# A nanobody against a bacterial 3-hydroxyacyl-ACP dehydratase

This site on a Bacteroidota 3-hydroxyacyl-ACP dehydratase poses a problem of mixed chemistry. Greasy side chains from a helix and neighbouring strands lie beside loops bearing charges and backbone polar groups. A binder has to cover the first kind of surface without leaving the second buried and unpaired.

Target sequence: MLLNDLYTIDKIIPRDTGNTILVEIRLNPDHDIFKGHFPGDPVLPGVCIIQILKEIVSRQMRMDLLIDKIISARFLSIIDPGADTVINFDLELESGTKDTHILCNASIYSGTKVFCRYKGTFKLLQK

Starting nanobody, 126 residues: DVQLVESGGGLVQAGGSLRVSCAASGRTLSLKTMGWFRQAPGKEREFVAAILLVNGNTYYADSVKGRFTISRDSAKNTVYLQMNSLKPEDTAVYYCAAARLYLFNLRLLGKNADYWGQGTQVTVSS

Backbone model:
Amino acid sequence: MLLNDLYTIDKIIPRDTGNTILVEIRLNPDHDIFKGHFPGDPVLPGVCIIQILKEIVSRQMRMDLLIDKIISARFLSIIDPGADTVINFDLELESGTKDTHILCNASIYSGTKVFCRYKGTFKLLQK
Amino acid sequence: DVQLVESGGGLVQAGGSLRVSCAASGRTLSLKTMGWFRQAPGKEREFVAAILLVNGNTYYADSVKGRFTISRDSAKNTVYLQMNSLKPEDTAVYYCAAARLYLFNLRLLGKNADYWGQGTQVTVSS
Repeated sequence: MLLNDLYTIDKIIPRDTGNTILVEIRLNPDHDIFKGHFPGDPVLPGVCIIQILKEIVSRQMRMDLLIDKIISARFLSIIDPGADTVINFDLELESGTKDTHILCNASIYSGTKVFCRYKGTFKLLQK
Repeated sequence: DVQLVESGGGLVQAGGSLRVSCAASGRTLSLKTMGWFRQAPGKEREFVAAILLVNGNTYYADSVKGRFTISRDSAKNTVYLQMNSLKPEDTAVYYCAAARLYLFNLRLLGKNADYWGQGTQVTVSS
């Protein structure tokens, strides 16, 4: 779990339309992952973006989720944790094709700088 | 095609209790969220309570929190609203709503509802 280790949640802004939320996170630029990825040139790994996305949805829905399918993941700009410390996750949920699946669309950005556009499914873990 | 049918409305004295039910029929496996709304004469329909069918997560309007309880049956095709400590201002037609979406914010069920019931009258006398 990366929450309260790699990042913290600063704000959760519910939307009045659609099935969307805006979540503002703050990265920990001193996290050890950035010493290895990459020394002198810290970059948030793309897999961490997807894990943070899953953790946000899992927390908001109070569901245990697995990453099921990545339909599209477009990494448009690198995230420098020192320069891009505060990041917005703009999420929309839709019904999946199966009852135990959730379709998620996301835009990850800071100001006008878009880091990632994501579309994929999460699977609800059953007990 | 899903149909929602409310039942259990009636006349009750202030301070009393009443339980209303909403039975879903048809393609009910597609339903993810169900909830209750109410509309008093001359007022806009307002959110009362909602439940996420898969895990039982609930959300209540401030005006009913602590007095009303939403629940679901084991088959997840019927939801109930237990209304305790009823007040005259709780008088309204109570409507059931259902959505095929896992909602981030259960209070927004009304804007995301795919199905609505026809309503059941609840009247609270002083």

Numbering runs sequentially along each chain, with no antibody scheme applied. All structures and outcomes here come from computation, and none has been measured. Each candidate is built on the working design, the best so far, and compared with it.

## CDR3 and its flanking loops

It seems that L101I + N105F, placed in the starting design, is highly unfavorable to predicted binding. Binder Leu101 lies against target Glu94 and Ser95, and binder Asn105 only grazes target Pro14. The variant cannot be placed reliably, so either the branched isoleucine or the bulky phenylalanine could be responsible.

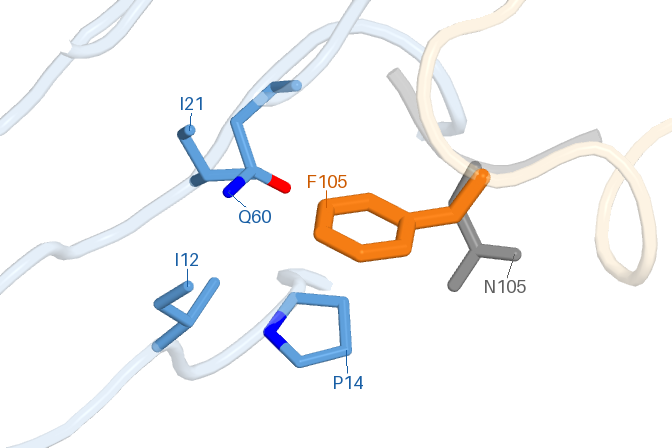
N105F near target Pro14, Ile21 and Gln60, with the old side chain gray, the new one orange and target residues blue. Dashes in these pictures mark polar contacts in a single prediction; a bond that most other predictions lack is treated as absent in the text.

In silico, the affinity of T58A + L101K improves. Binder Lys101 leaves the leucine's partners for target Asn19, and the backbone of binder Ala58 hydrogen-bonds to target Arg62. Binder Tyr102 gains packing against target Met61 and Leu93, although binder Lys32 loses its salt bridge to target Asp99. The loops appear to resettle, and neither change can be credited alone. Both enter the working design.

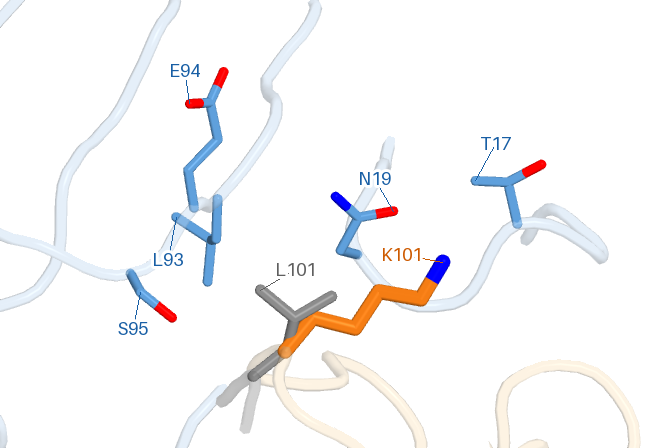
L101K among target Asn19, Glu94 and Ser95.

When A58V + Y102R is applied, predicted binding weakens sharply, and no dependable pose emerges. Binder Ala58 bonds through its backbone, which valine could also offer. Binder Tyr102, however, rests on target Met61, Leu93 and Ile102, a nonpolar surface that probably suits arginine's charge poorly.

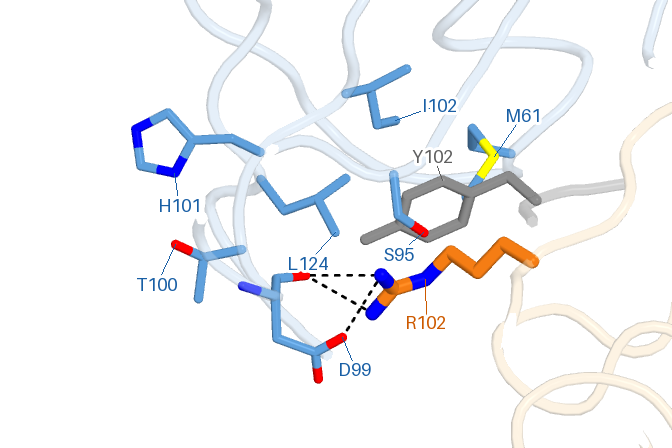
Y102R near target Met61, Asp99 and Ile102.

L29F + N112L is predicted to be very unfavorable. Binder Asn112 hydrogen-bonds to the backbone of target Asp16 and Gly18, whereas leucine merely leans on target Gly18 and Asn19. Phe29, in the binder's CDR1, only brushes target Asp99. Binder Lys32 regains its salt bridge, but binder Tyr102 slips off target Met61 and Leu93, apparently a poor exchange.

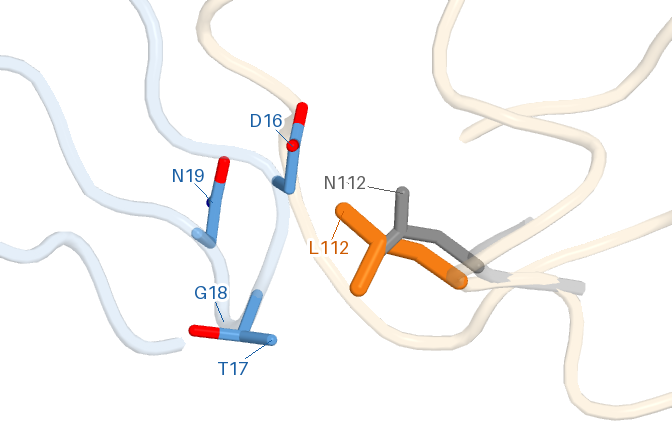
N112L beside the target loop from Asp16 to Asn19.

For Y102F + K111S, the computed verdict is much weaker binding. Binder Phe102 still reaches target Met61 and Ile102, and trades target Leu93 for Glu94. Serine cannot reproduce binder Lys111's salt bridge to target Asp16, and neighbouring Asn112 loses its hydrogen bonds too. Release of that target loop seems the likelier cause, though the missing hydroxyl may contribute.

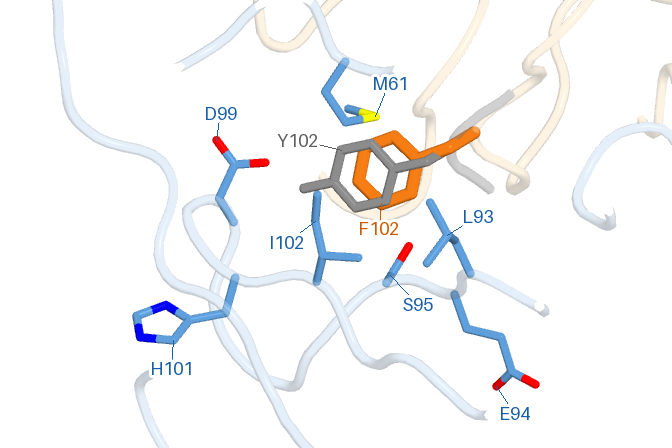
Y102F among target Met61, Leu93, Glu94 and Ile102.

Y102R + F104S seems deeply unfavorable to modelled binding and yields no trustworthy pose. Binder Phe104 sits among target Asn19, Thr20, Ile21, Gln60, Met61, Leu91 and Leu93, with a backbone hydrogen bond to target Gly18. Serine would leave that largely greasy pocket empty while arginine brings charge alongside it.

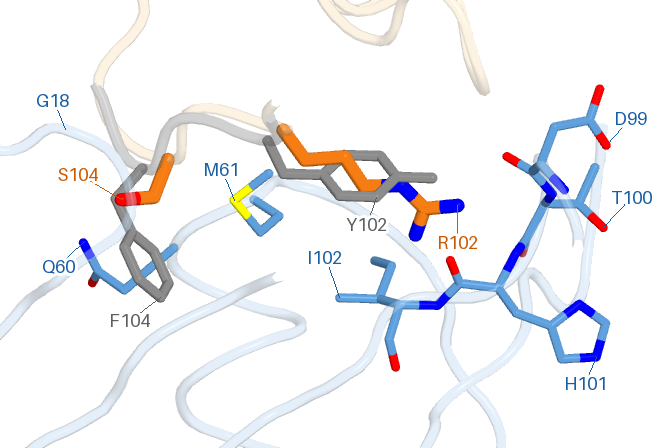
F104S and Y102R, laid onto the working design's pose, near target Gly18, Met61 and Ile102.

## The target's Asp16 and Asp99 loops

In silico, affinity declines with K32R + K111Y. Binder Arg32 keeps lysine's contact with target Ser95, adds Asp99 and hydrogen-bonds to the backbone of target Gly96. Binder Lys76 also pairs with target Asp99. Yet binder Tyr111 finds no lasting partner, and both the salt bridge and binder Asn112's bond to target Asp16 disappear. Those losses probably outweigh the gains.

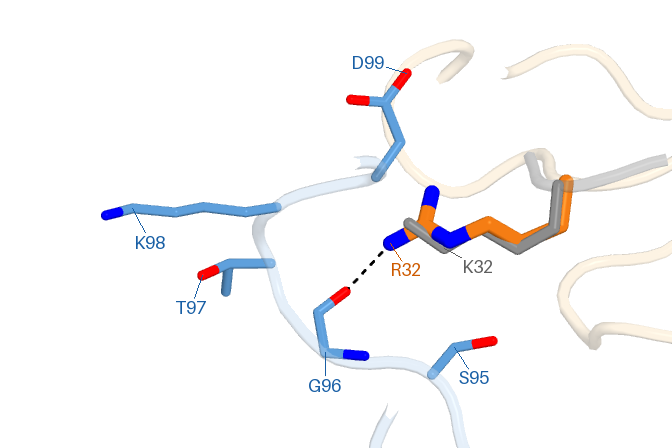
K32R beside target Ser95, Gly96 and Asp99.

With L108A + K111T, the predicted interaction weakens. Binder Leu108 only skims target Arg15 and Gly18, so alanine gives up little visible contact. Threonine drops the salt bridge to target Asp16, and binder Asn112 again lets go of that residue. The recurrence suggests that binder Lys111 helps hold its neighbour in place.

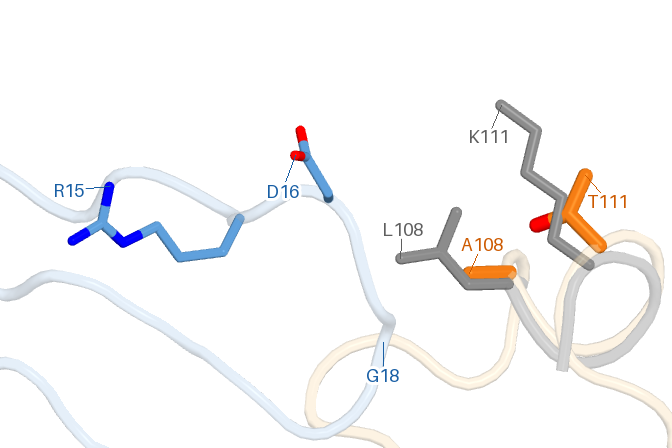
L108A and K111T opposite target Arg15, Asp16 and Gly18.

## Around the tip of CDR3

Y102Q is predicted to be strongly unfavorable, with no reliable placement on the target. As a lone change, it shows that binder position 102 matters in itself. A flexible, polar amide presumably cannot replace a flat ring against target Met61, Leu93 and Ile102.

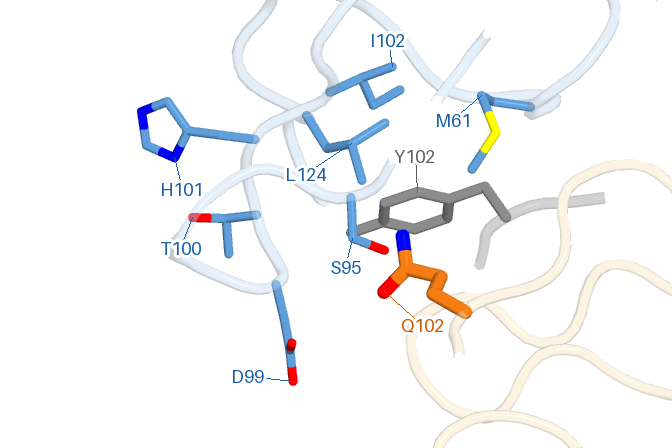
Y102Q near target Met61, Ser95 and Ile102.

The computed call on K101Y + N112L is a steep loss of binding. The variant has no convincing pose to inspect. Leucine again removes the amide that bonds to the backbone of target Asp16 and Gly18, so we cannot tell whether tyrosine could take over binder Lys101's place against target Asn19.

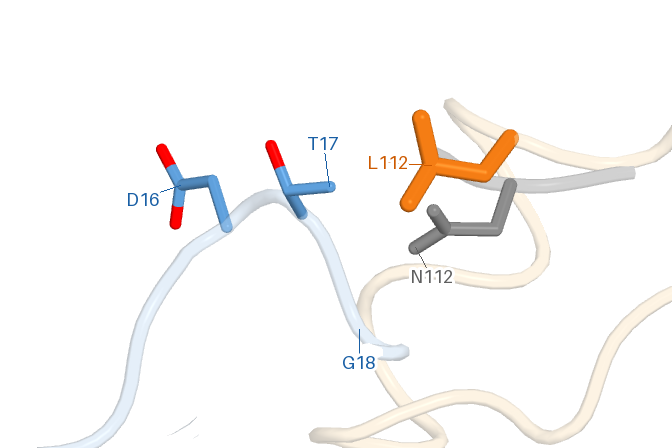
N112L, laid onto the working design's pose, beside target Asp16, Thr17 and Gly18.

It seems that L103E + F104Y is severely unfavorable to predicted binding, again without a credible pose. Binder Leu103 covers target Gly18, where glutamate would bring a negative charge toward a loop already carrying Asp16. Tyrosine would push a hydroxyl into binder Phe104's hydrophobic pocket. Either could explain the result.

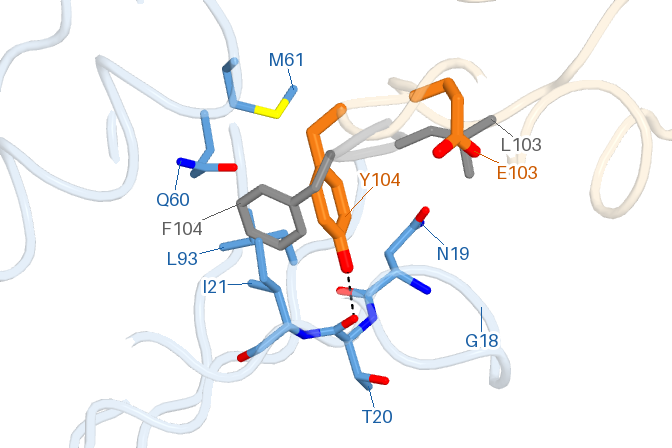
F104Y and L103E near target Gly18, Ile21, Met61 and Leu93.

In silico, the affinity of Y102W is about level with the working design's. The indole keeps tyrosine's partners, adds target Met63 and Glu94, and hydrogen-bonds to the Glu94 backbone. Binder Asn57 meanwhile loses its bond to the backbone of target Met61, perhaps offsetting the gain. Tyrosine stays in the working design.

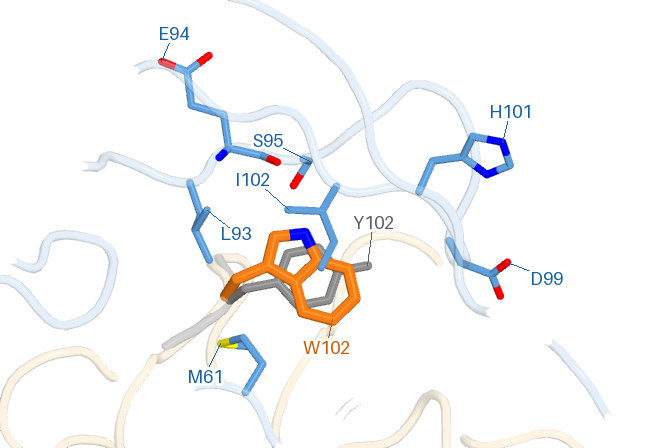
Y102W among target Met61, Leu93, Glu94 and Ile102.

## CDR2, CDR3 and the target's Met61 helix

When L52R + N105H is applied, modelled binding strengthens. Binder Leu52 packs against target Met61 and Met63. Arginine keeps the Met61 packing and hydrogen-bonds to its backbone, a role binder Asn57 gives up. A positive group plausibly suits the carbonyls exposed at a helix end. Binder His105 shifts from asparagine's faint contact with target Gly18 to equally faint ones with Pro14, Ile21 and Gln60. The changes cannot be separated, and both are carried forward.

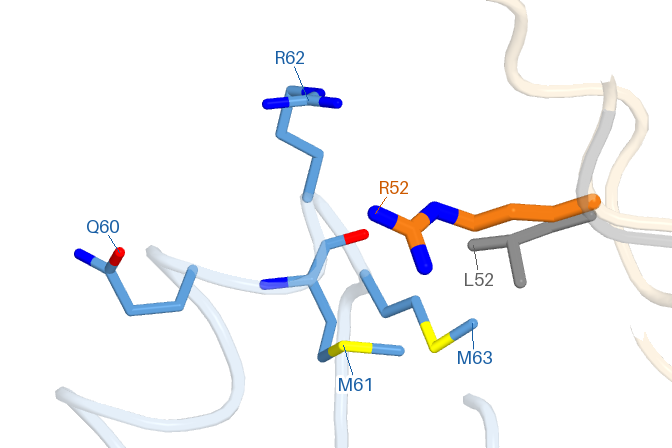
L52R beside target Gln60, Met61, Arg62 and Met63.

V54R + N112T is predicted to be highly unfavorable. Binder Arg54 rests on target Leu124 as valine does, but Thr112 loses asparagine's hydrogen bonds to the Asp16 loop. Binder Arg52's bond and Phe104's packing with target Met61 also vanish. New polar contacts with target Arg62, Ser95 and Asp99 apparently fail to compensate.

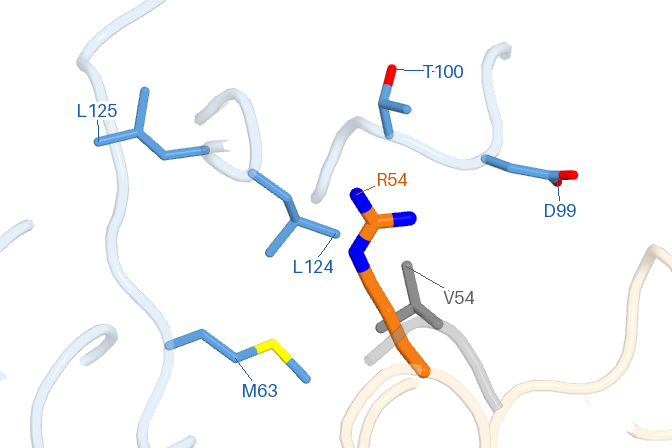
V54R near target Met63, Asp99 and Leu124.

For R52T + F104Y, the prediction is far weaker binding, with no secure pose. Threonine is probably too short to make binder Arg52's bond to target Met61. Tyrosine at binder position 104 has now accompanied large losses with different partners, which casts suspicion on its hydroxyl without isolating it.

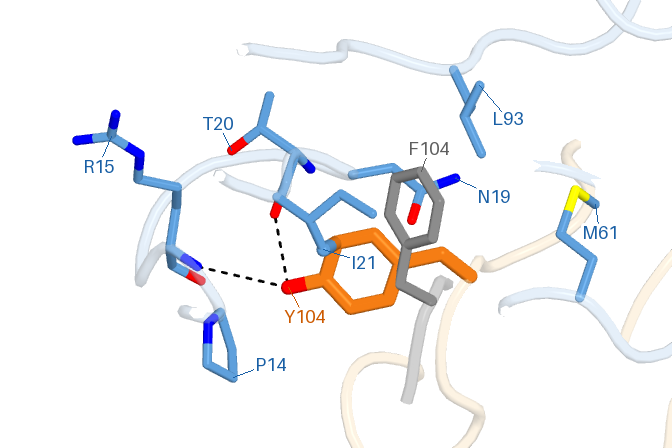
F104Y among target Asn19, Ile21, Met61 and Leu93.

N55R + L103N seems very unfavorable to modelled binding, and its pose is uncertain. Binder Asn55 sits loosely by target Arg62, Met63 and Leu124, where another arginine might be repelled. Asparagine at binder position 103 replaces the nonpolar cover over target Gly18. Such modest contacts do not readily explain so large a drop.

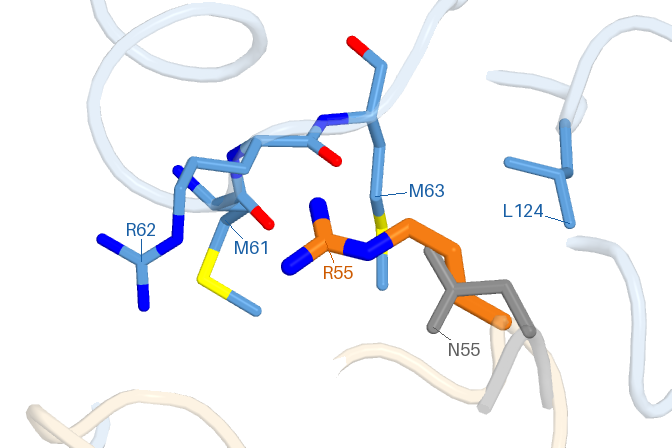
N55R, laid onto the working design's pose, near target Arg62, Met63 and Leu124.

In silico, Y102W in the present working design improves affinity. Tryptophan gives up tyrosine's hydrogen bond to the backbone of target Asp99, but keeps target Met61, Leu93, Glu94 and Ile102 and adds Met63. Binder Arg52 now packs on target Met63 too, and binder Lys32 hydrogen-bonds to target Ser95. The same change was neutral before L52R + N105H, so its value appears to depend on that background, possibly through joint coverage of the methionines. It is kept.

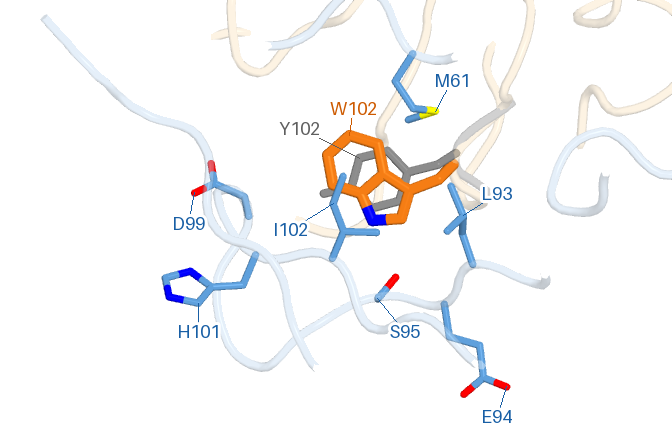
Y102W beside target Met61, Leu93, Glu94 and Ile102.

## What this target wants

The best design overall carries L52R + T58A + L101K + Y102W + N105H. It has a confidently modelled interface and is predicted to bind far better than the start.

Final nanobody: DVQLVESGGGLVQAGGSLRVSCAASGRTLSLKTMGWFRQAPGKEREFVAAIRLVNGNAYYADSVKGRFTISRDSAKNTVYLQMNSLKPEDTAVYYCAAARKWLFHLRLLGKNADYWGQGTQVTVSS

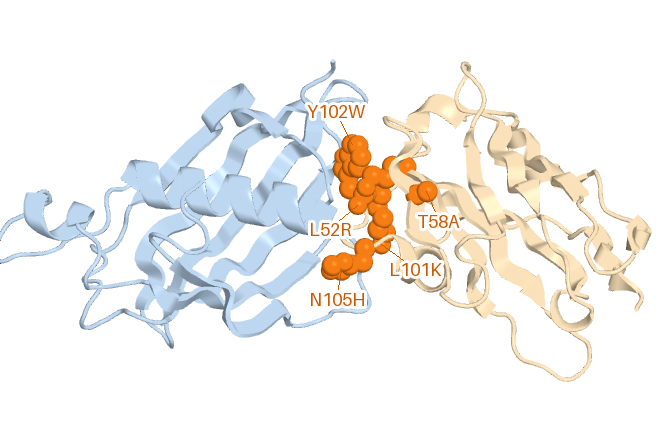
The whole final complex, with the target pale blue, the binder pale orange and side chains that differ from the start as orange spheres.

The predictions favor a pair of aromatic anchors in CDR3. Binder position 104 wants phenylalanine against target Ile21, Met61, Leu91 and Leu93. Position 102 wants a large ring across target Met61, Met63, Leu93 and Ile102, with tryptophan preferred once binder Arg52 and His105 are present.

Around that core, they favor polar side chains with specific partners. Binder Lys111 pairs with target Asp16, Asn112 holds the backbone of the same loop, and Arg52 reaches the backbone of target Met61. In the final model, binder His105 also hydrogen-bonds to target Gln60, while binder Lys101 and Leu103 cover target Asn19 and Gly18.

The predictions argue against glutamine or arginine at binder position 102, serine or tyrosine at 104, and replacing Lys111, Asn112 or Leu103, although only the glutamine was tested alone. Extra contacts near target Asp99 do not appear to repay a loosened hold on the Asp16 loop.